The binder covers a patch of the transcriptional regulator MraZ where helices, strands and loops bring together aromatic and aliphatic side chains, with several acidic residues alongside. The binder is a 63-residue miniprotein that lays two helices against this surface.

Target sequence: MFLGQFEHSIDEKGRMVIPSRYRDLLELGGAYVTLGFDQNLMVMTASSFKEIAENTRKVSLTDEDARDLKRWIFSNAVWVEVDRIGRVLIPQHLREKARLNTAVVVVGAGDYFEIWAAELWNQRVKQIEDSEQAAKRFSSFDIRL

Starting binder: DDEEKRSELERLLRKYRFLLRLAVRLLARGEDGGGEGEREIAEWLMRFLSSIERQIRELIRES

Computed backbone of the complex, before any changes:
């Protein structure tokens, strides 16, 4: 499982060191990088992505829905290989979509991990804190009136 | 500003409707025999839907 969070950087060519704890979890010396659920990237093992791809081919949907689903899944996915030093090259178009710059945070999400621009991760953490504060006020209002 | 929040909300709602339509059709079962692959893709899409729902709720609360 991909666990924890790690402050890393991306160099001028777009290379990022994979956390050493994650390297044994990757297969075939690489991983698939695609758009994440937020303004971030998702990194999946070869097995996880292959499973999604195989299941997508088997889906019985109308032609339009099948095309849309395939676009959603495949259009931004890229295989990246881990180099001898443990780095991957993140394609520029993906870096742009996730607004990645030098400072990034690698976040484990169980079956995959995420790459966030550090400032966007900070904003996401703040959003979580704001939601928790609102929930606490809402709960206090309902219970303590 | 209010226009930026409205534009972002509209974008999120369009994405939500798009993904929900696909997920519902994958889960509909009746015509396709209900394969495990379709369920897994639908569950994967549901993760996107959950994230979008959270984003919508946060955006509305900021209003």
């Amino acid at each position: 499982m991909f666990l924890g969070q790690f402050e890393h950087s991306i160099d001028e060519k777009g290379r990022m060191v994979i956390p050493s704890r994650y390297r044994d979890l990757l297969e075939l010396g690489g991983a698939y990088v695609t758009l994440g659920f937020d303004q971030n990237l998702m990194v999946m093992t070869a097995s996880s992505f292959k499973e999604i791809a195989e299941n997508t081919r088997k889906v019985s949907l109308t032609d339009e829905d099948a095309r849309d689903l395939k676009r959603w899944i495949f259009s931004n996915a890229v295989w990246v290989e881990v180099d001898r030093i443990g780095r991957v090259l993140i394609p520029q178009h993906l870096r742009e979509k996730a607004r990645l710059n030098t400072a990034v945070v690698v976040v484990g999400a169980g079956d995959y991990f995420e790459i966030w621009a550090a400032e966007l991760w900070n904003q996401r953490v703040k959003q979580i804190e704001d939601s928790e504060q609102a929930a606490k006020r809402f709960s206090s209002f309902d219970i303590r009136l | 500003d209010d226009e930026e929040k409205r534009s972002e909300l509209e974008r999120l709602l369009r994405k939500y409707r798009f993904l929900l339509r696909l997920a519902v059709r994958l889960l509909a079962r009746g015509e396709d025999g209900g394969g495990e692959g379709e369920r897994e893709i639908a569950e994967w899409l549901m993760r996107f839907l959950s994230s979008i729902e959270r984003q919508i709720r946060e955006l509305i609360r900021e209003s």

Every structure here, and every gain, loss or tie in binding, is a computational estimate rather than a measurement. Each mutant carries substitutions in the binder and is compared with the baseline, the best design so far, which is initially the starting sequence.

The bottom line on Trp44Tyr, Phe48His and Gln55Arg is poorer predicted binding. In the baseline, Trp44 rests on the target's Ile52, Trp72 and Ile73, Phe48 on its Phe37 and Trp72, and Gln55 hydrogen-bonds to its Asp38. The mutant cannot be placed reliably, and any of these second-helix changes could be responsible.

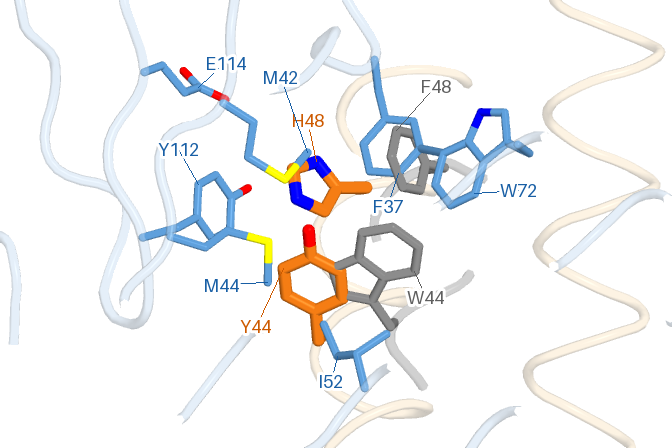
Trp44Tyr and Phe48His near target Phe37, Ile52 and Trp72, with old side chains gray, new ones orange and target residues blue. Here and below, any dashes link polar atoms that lie close in one sampled model; the description keeps to bonds found in a majority of the models.

Upon Leu45Glu, the complex is predicted to form less readily. Leu45, on the second helix, lies against the target's Leu69. No dependable binding geometry emerges with glutamate, probably because burying a carboxylate against leucine strips away its water without supplying a polar partner.

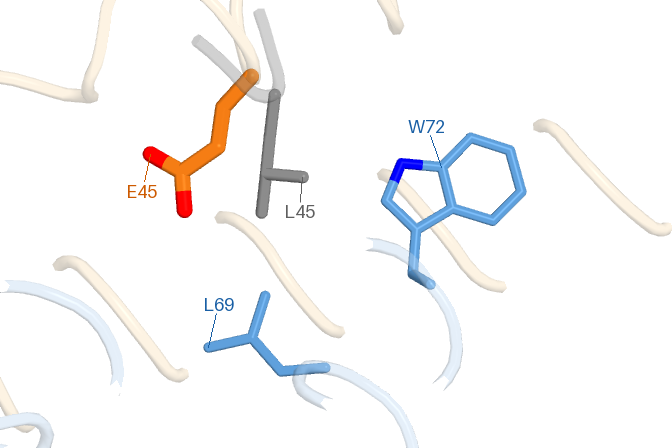
Leu45Glu overlaid on the baseline pose, near target Leu69 and Trp72.

With Arg25Asp, Phe48Val and Arg61Phe installed, the design is expected to be an inferior binder. Its placement is uncertain. Aspartate puts a like charge where first-helix Arg25 forms a salt bridge with the target's Asp65, and valine removes the ring at position 48. Either seems costlier than losing Arg61, which only grazes the target.

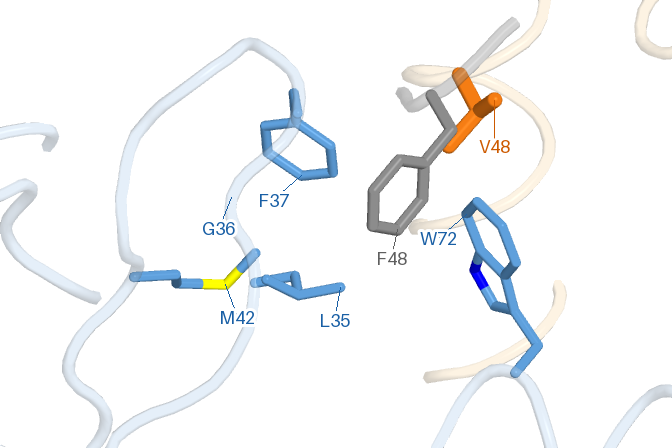
Phe48Val overlaid on the baseline pose, near target Phe37 and Trp72.

Predicted binding after Gly37Leu, Ser51Asn and Arg54Glu is worse than the baseline's. Ser51 fits against the target's Phe37 while hydrogen-bonding to its Asp38, and asparagine may be too large for that role. With three changes and no trustworthy model of the complex, the cause stays open.

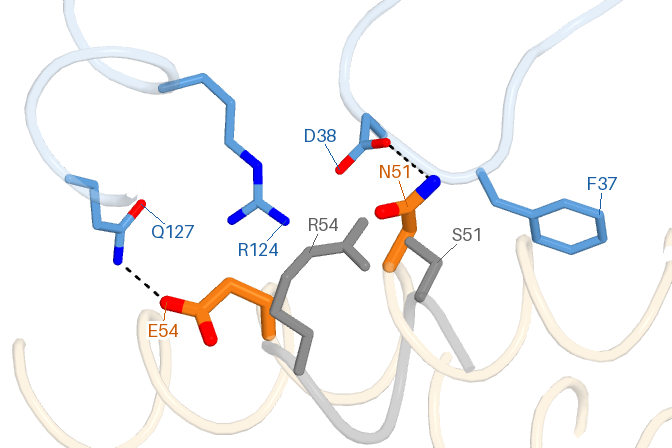
Ser51Asn and Arg54Glu near target Phe37, Asp38 and Arg124.

For Ile41Asn, the computed verdict is poorer binding. Ile41 reaches from the second helix to the target's Ile52, Asn55 and Leu69. The mutant finds no convincing fit, which suggests that a polar amide cannot replace hydrocarbon here, even at a similar size.

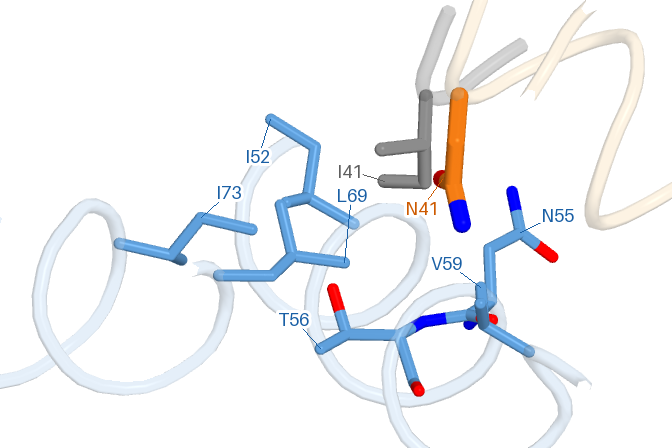
Ile41Asn overlaid on the baseline pose, near target Ile52, Asn55 and Leu69.

Upon Arg54Gln, the modelled complex forms less readily. Arg54 sits close to the target's Arg124, so removing its charge might seem helpful. However, the two side chains also pack together, and that contact may outweigh the repulsion. The mutant's arrangement is too uncertain to confirm this.

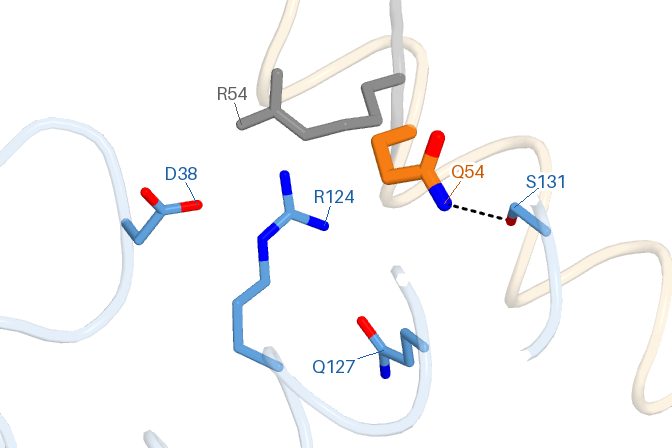
Arg54Gln near target Asp38, Arg124 and Gln127.

Carrying Ala28Arg, Glu38Ala and Phe48His, the design is predicted to be a weaker binder. Ala28 has no lasting contact, whereas Glu38 touches the target's Val59 and hydrogen-bonds to the backbone of its Ser60. Losing that bond, or making the ring at 48 more polar, could explain why no clear binding mode appears.

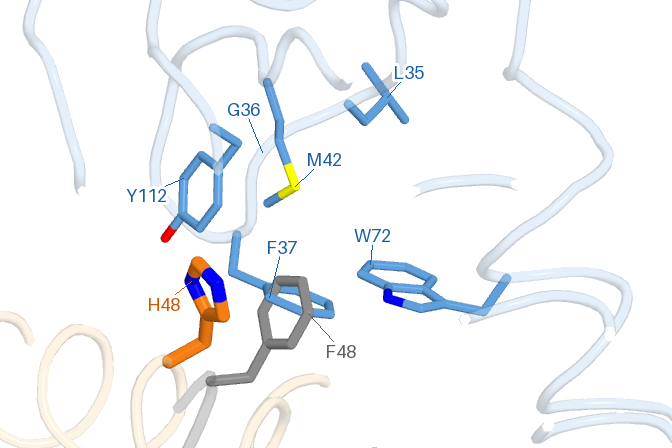
Phe48His near target Gly36, Phe37 and Trp72.

Computed binding after Lys15Phe, Arg47Glu and Arg54Tyr falls below the baseline's. Lys15 leans on the target's Trp72 and Arg47 on its Phe37. Long, positively charged side chains suit aromatic faces, so the replacements may forfeit useful contacts, although their own positions are unresolved.

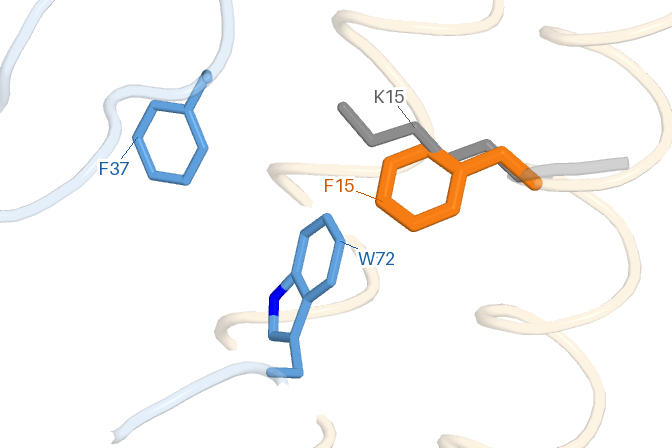
Lys15Phe overlaid on the baseline pose, near target Phe37 and Trp72.

The net result of Gly37Ala, Glu38Tyr and Ser51Leu is poorer predicted binding. Gly37 scarcely reaches the target's Asn55, while Glu38 and Ser51 hydrogen-bond to its Ser60 and Asp38. Both bonds are at risk, but without a reliable structure no single substitution can be blamed.

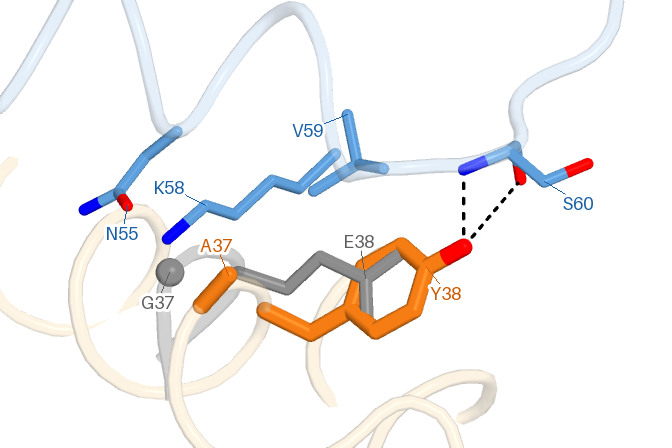
Glu38Tyr and Gly37Ala near target Asn55, Val59 and Ser60.

Upon Leu26Tyr, Ile41Gln and Gln55Arg, the partners are expected to associate less readily. First-helix Leu26 normally meets the target's Val59 and Leu61. Tyrosine may crowd them, and glutamine again puts an amide at hydrophobic position 41. How this mutant would sit is unclear.

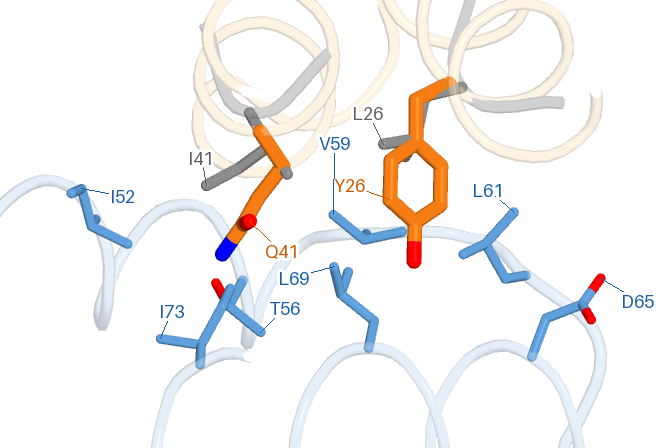
Ile41Gln and Leu26Tyr overlaid on the baseline pose, near target Val59, Leu61 and Leu69.

With Leu26Trp in place, the prediction is an inferior binder. Again there is no credible docked arrangement. Together with the tyrosine mutant, this suggests that the target's Val59 and Leu61 accommodate a medium aliphatic side chain better than a large ring.

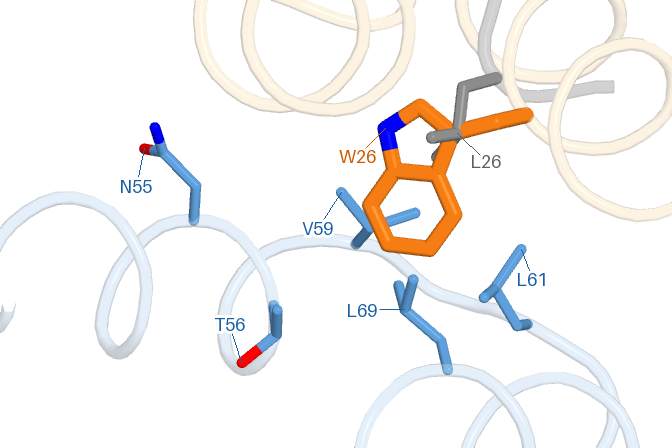
Leu26Trp near target Val59 and Leu61.

Binding after Phe48Ile is modelled as worse than the baseline's. Isoleucine is hydrophobic too, yet the complex becomes ill defined. The target's Phe37 and Trp72 therefore seem to need the reach and flat face of phenylalanine.

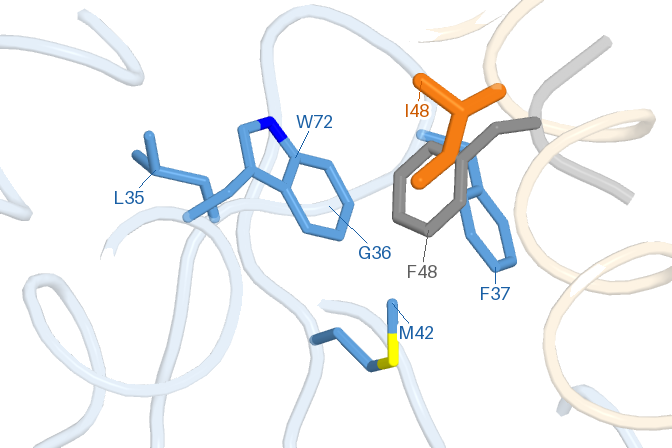
Phe48Ile near target Phe37 and Trp72.

The bottom line on Arg21His, Arg25Ile and Gln55His is weaker computed binding. Arg21 forms salt bridges with the target's Asp65 and Asp68, and Arg25 shares the first of these partners. Mostly neutral histidine and nonpolar isoleucine would leave those acids unpaired, a plausible reason why the mutant has no settled position.

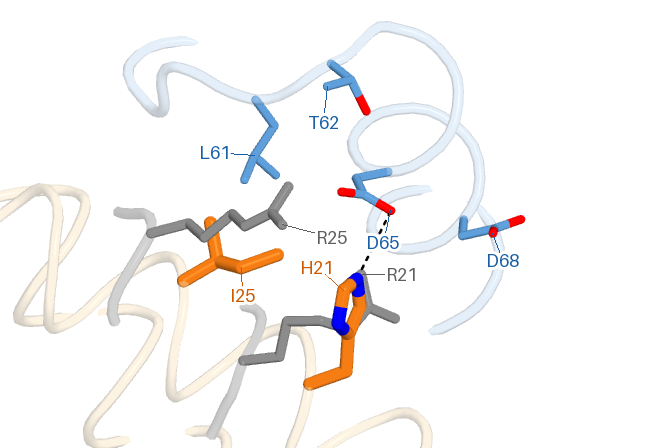
Arg25Ile and Arg21His near target Asp65 and Asp68.

Upon Leu19Tyr, the complex is predicted to assemble less readily. Leu19 joins the binder's Lys15 and Phe18 around the target's Trp72. A bulky phenol may disrupt this cluster, though the model is too doubtful to show how.

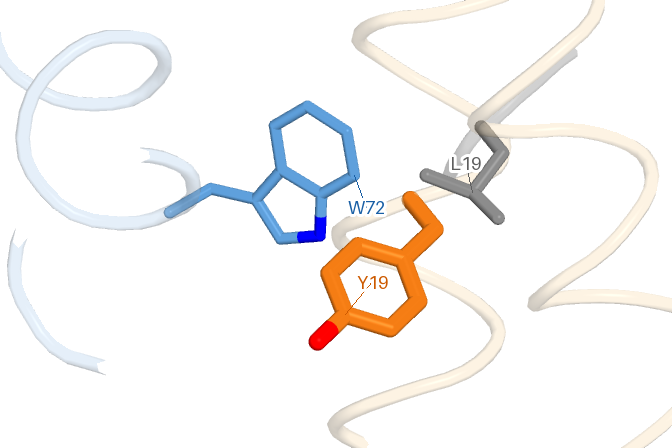
Leu19Tyr beside target Trp72.

With Gly37Ala installed alone, the design is predicted to be a far superior binder. The new methyl group sits against the target's Asn55, which glycine only brushes, and the binder's Trp44 gains contact with target Phe37. Alanine also favors helices more than glycine does, so it may steady the second helix. Its benefit was presumably masked earlier by Glu38Tyr, Ser51Leu or both. This mutant becomes the baseline.

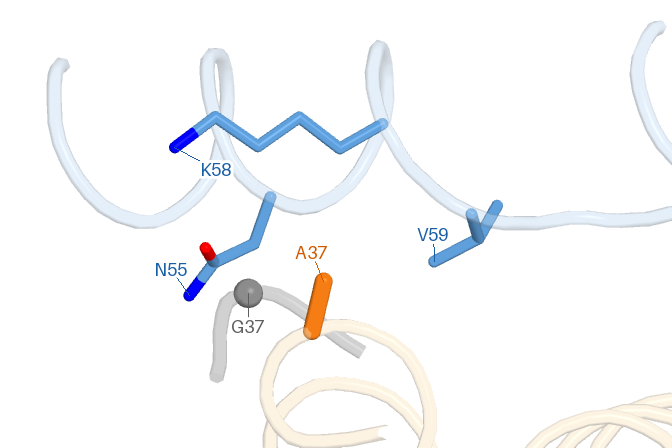
Gly37Ala near target Asn55, Lys58 and Val59.

Predicted binding after Glu38Ala is worse than that of the new baseline. Alanine loses the hydrogen bond to the target's Ser60 backbone and hardly reaches its Val59, which also loses contact with the binder's Ile41. Ala37 picks up target Lys58, apparently too little to compensate. Glutamate thus seems to fasten this target loop.

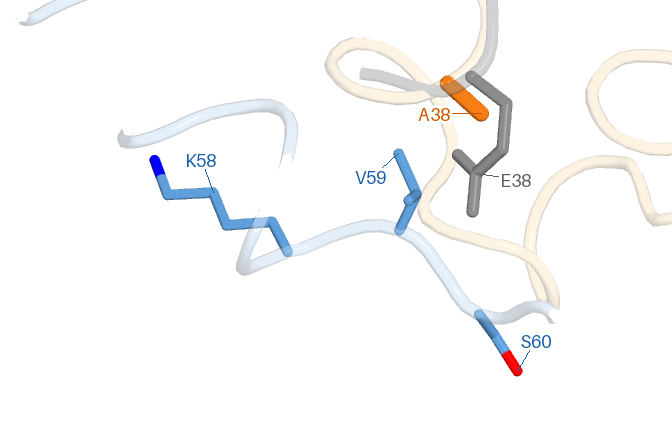
Glu38Ala near target Lys58, Val59 and Ser60.

For Glu58Thr, the verdict is essentially unchanged predicted binding. Near the end of the second helix, threonine turns a glancing contact with the target's Gln127 into a hydrogen bond, and the binder's Ser51 gains packing against target Asp38. A peripheral hydrogen bond may earn little because it replaces bonds to water. The substitution is not kept.

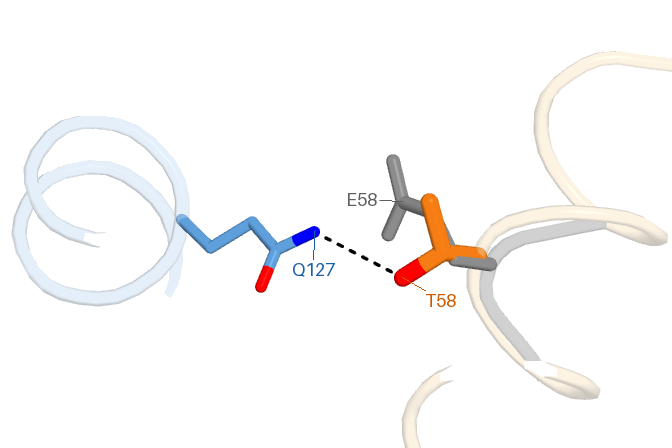
Glu58Thr beside target Gln127.

Upon Ile41Glu, the complex is computed to form far less readily. In this baseline, Ile41 nestles among the target's Asn55, Thr56, Val59 and Leu69. Glutamate yields no reliable fit, consistent with the asparagine and glutamine mutants: this site appears to require a nonpolar occupant.

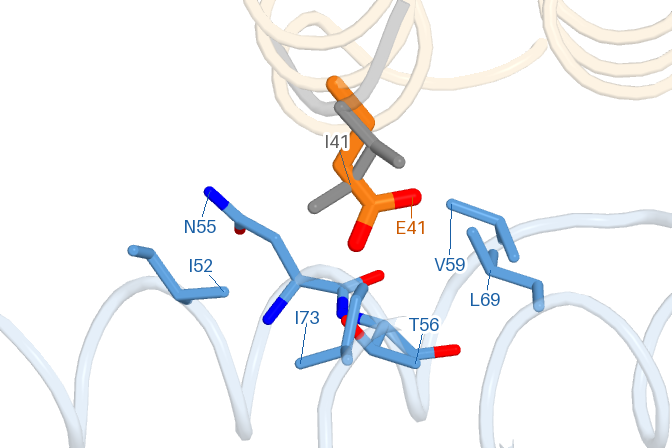
Ile41Glu overlaid on the baseline pose, near target Thr56, Val59 and Leu69.

With Glu40Lys, Trp44Tyr and Gln55Arg installed, the design is expected to be a superior binder. Glu40 sits near the target's like-charged Glu51, and lysine makes a salt bridge there instead, giving up a hydrogen bond to target Asn55. Tyr44 retains contact with the target's Phe37, Met42 and Ile52, and trades its Met44 for its Ile73. Arg55 has no persistent partner, where Gln55 was already marginal in this baseline. Elsewhere, the binder's Ser51 packs against target Asp38, and its Glu58 hydrogen-bonds to target Gln127.

The charge reversal is an attractive explanation, but no mutant isolates it. Trp44Tyr and Gln55Arg also appear in the first mutant, which casts suspicion on Phe48His there, although the backgrounds differ. All three substitutions are carried forward.

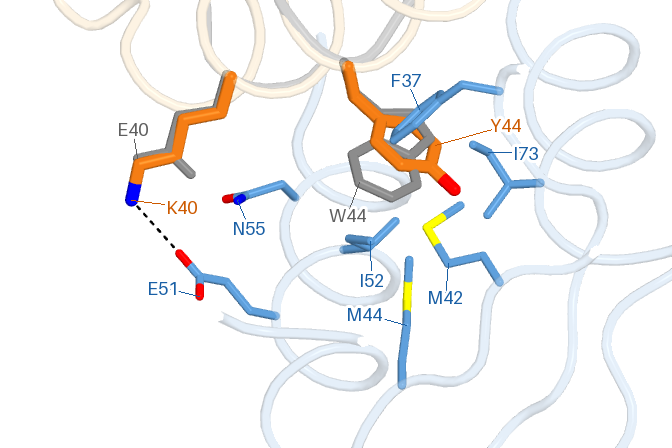
Trp44Tyr and Glu40Lys near target Phe37, Glu51, Ile52 and Ile73.

The best design overall combines Gly37Ala, Glu40Lys, Trp44Tyr and Gln55Arg. It is predicted to bind far better than the starting design, and its interface is modelled with confidence.

Final binder: DDEEKRSELERLLRKYRFLLRLAVRLLARGEDGGGEAERKIAEYLMRFLSSIERRIRELIRES

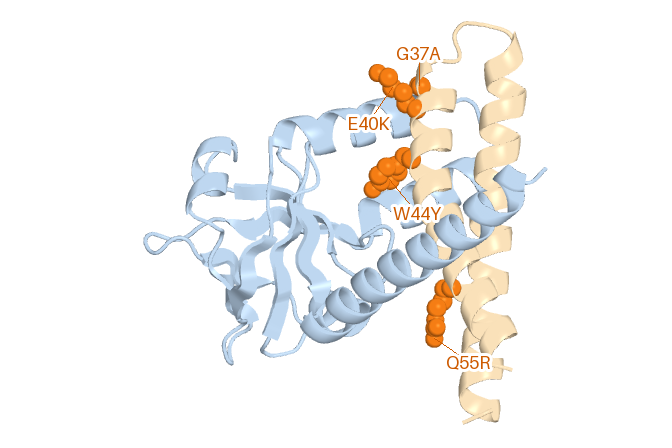
The final complex, with the target pale blue, the binder pale orange and the side chains that differ from the start as orange spheres.

Against MraZ, the predictions favor a hydrophobic center with closely matched shapes. On the binder, that means aliphatic Ile41 and Leu45 over the target's Leu69, phenylalanine at 48 against its Phe37 and Trp72, tyrosine or tryptophan at 44, and leucines at 19 and 26. Alanine in place of glycine at binder position 37 gives the clearest single gain.

Around that center, they favor complementary polar groups: Glu38 for the target's Ser60 backbone and, on the less direct evidence of combined substitutions, Arg21 and Arg25 for its Asp65 and Asp68 patch, Lys40 for its Glu51, and Ser51 for its Asp38. Arg54, which forms a salt bridge with that same aspartate in the final model, is worth keeping despite a like-charged neighbor, while position 58 accepts glutamate or threonine. The changes to avoid are polar or charged side chains at 41, an acid at 45, large rings at 19 or 26, loss of the phenyl ring at 48, and trimming Glu38 to alanine.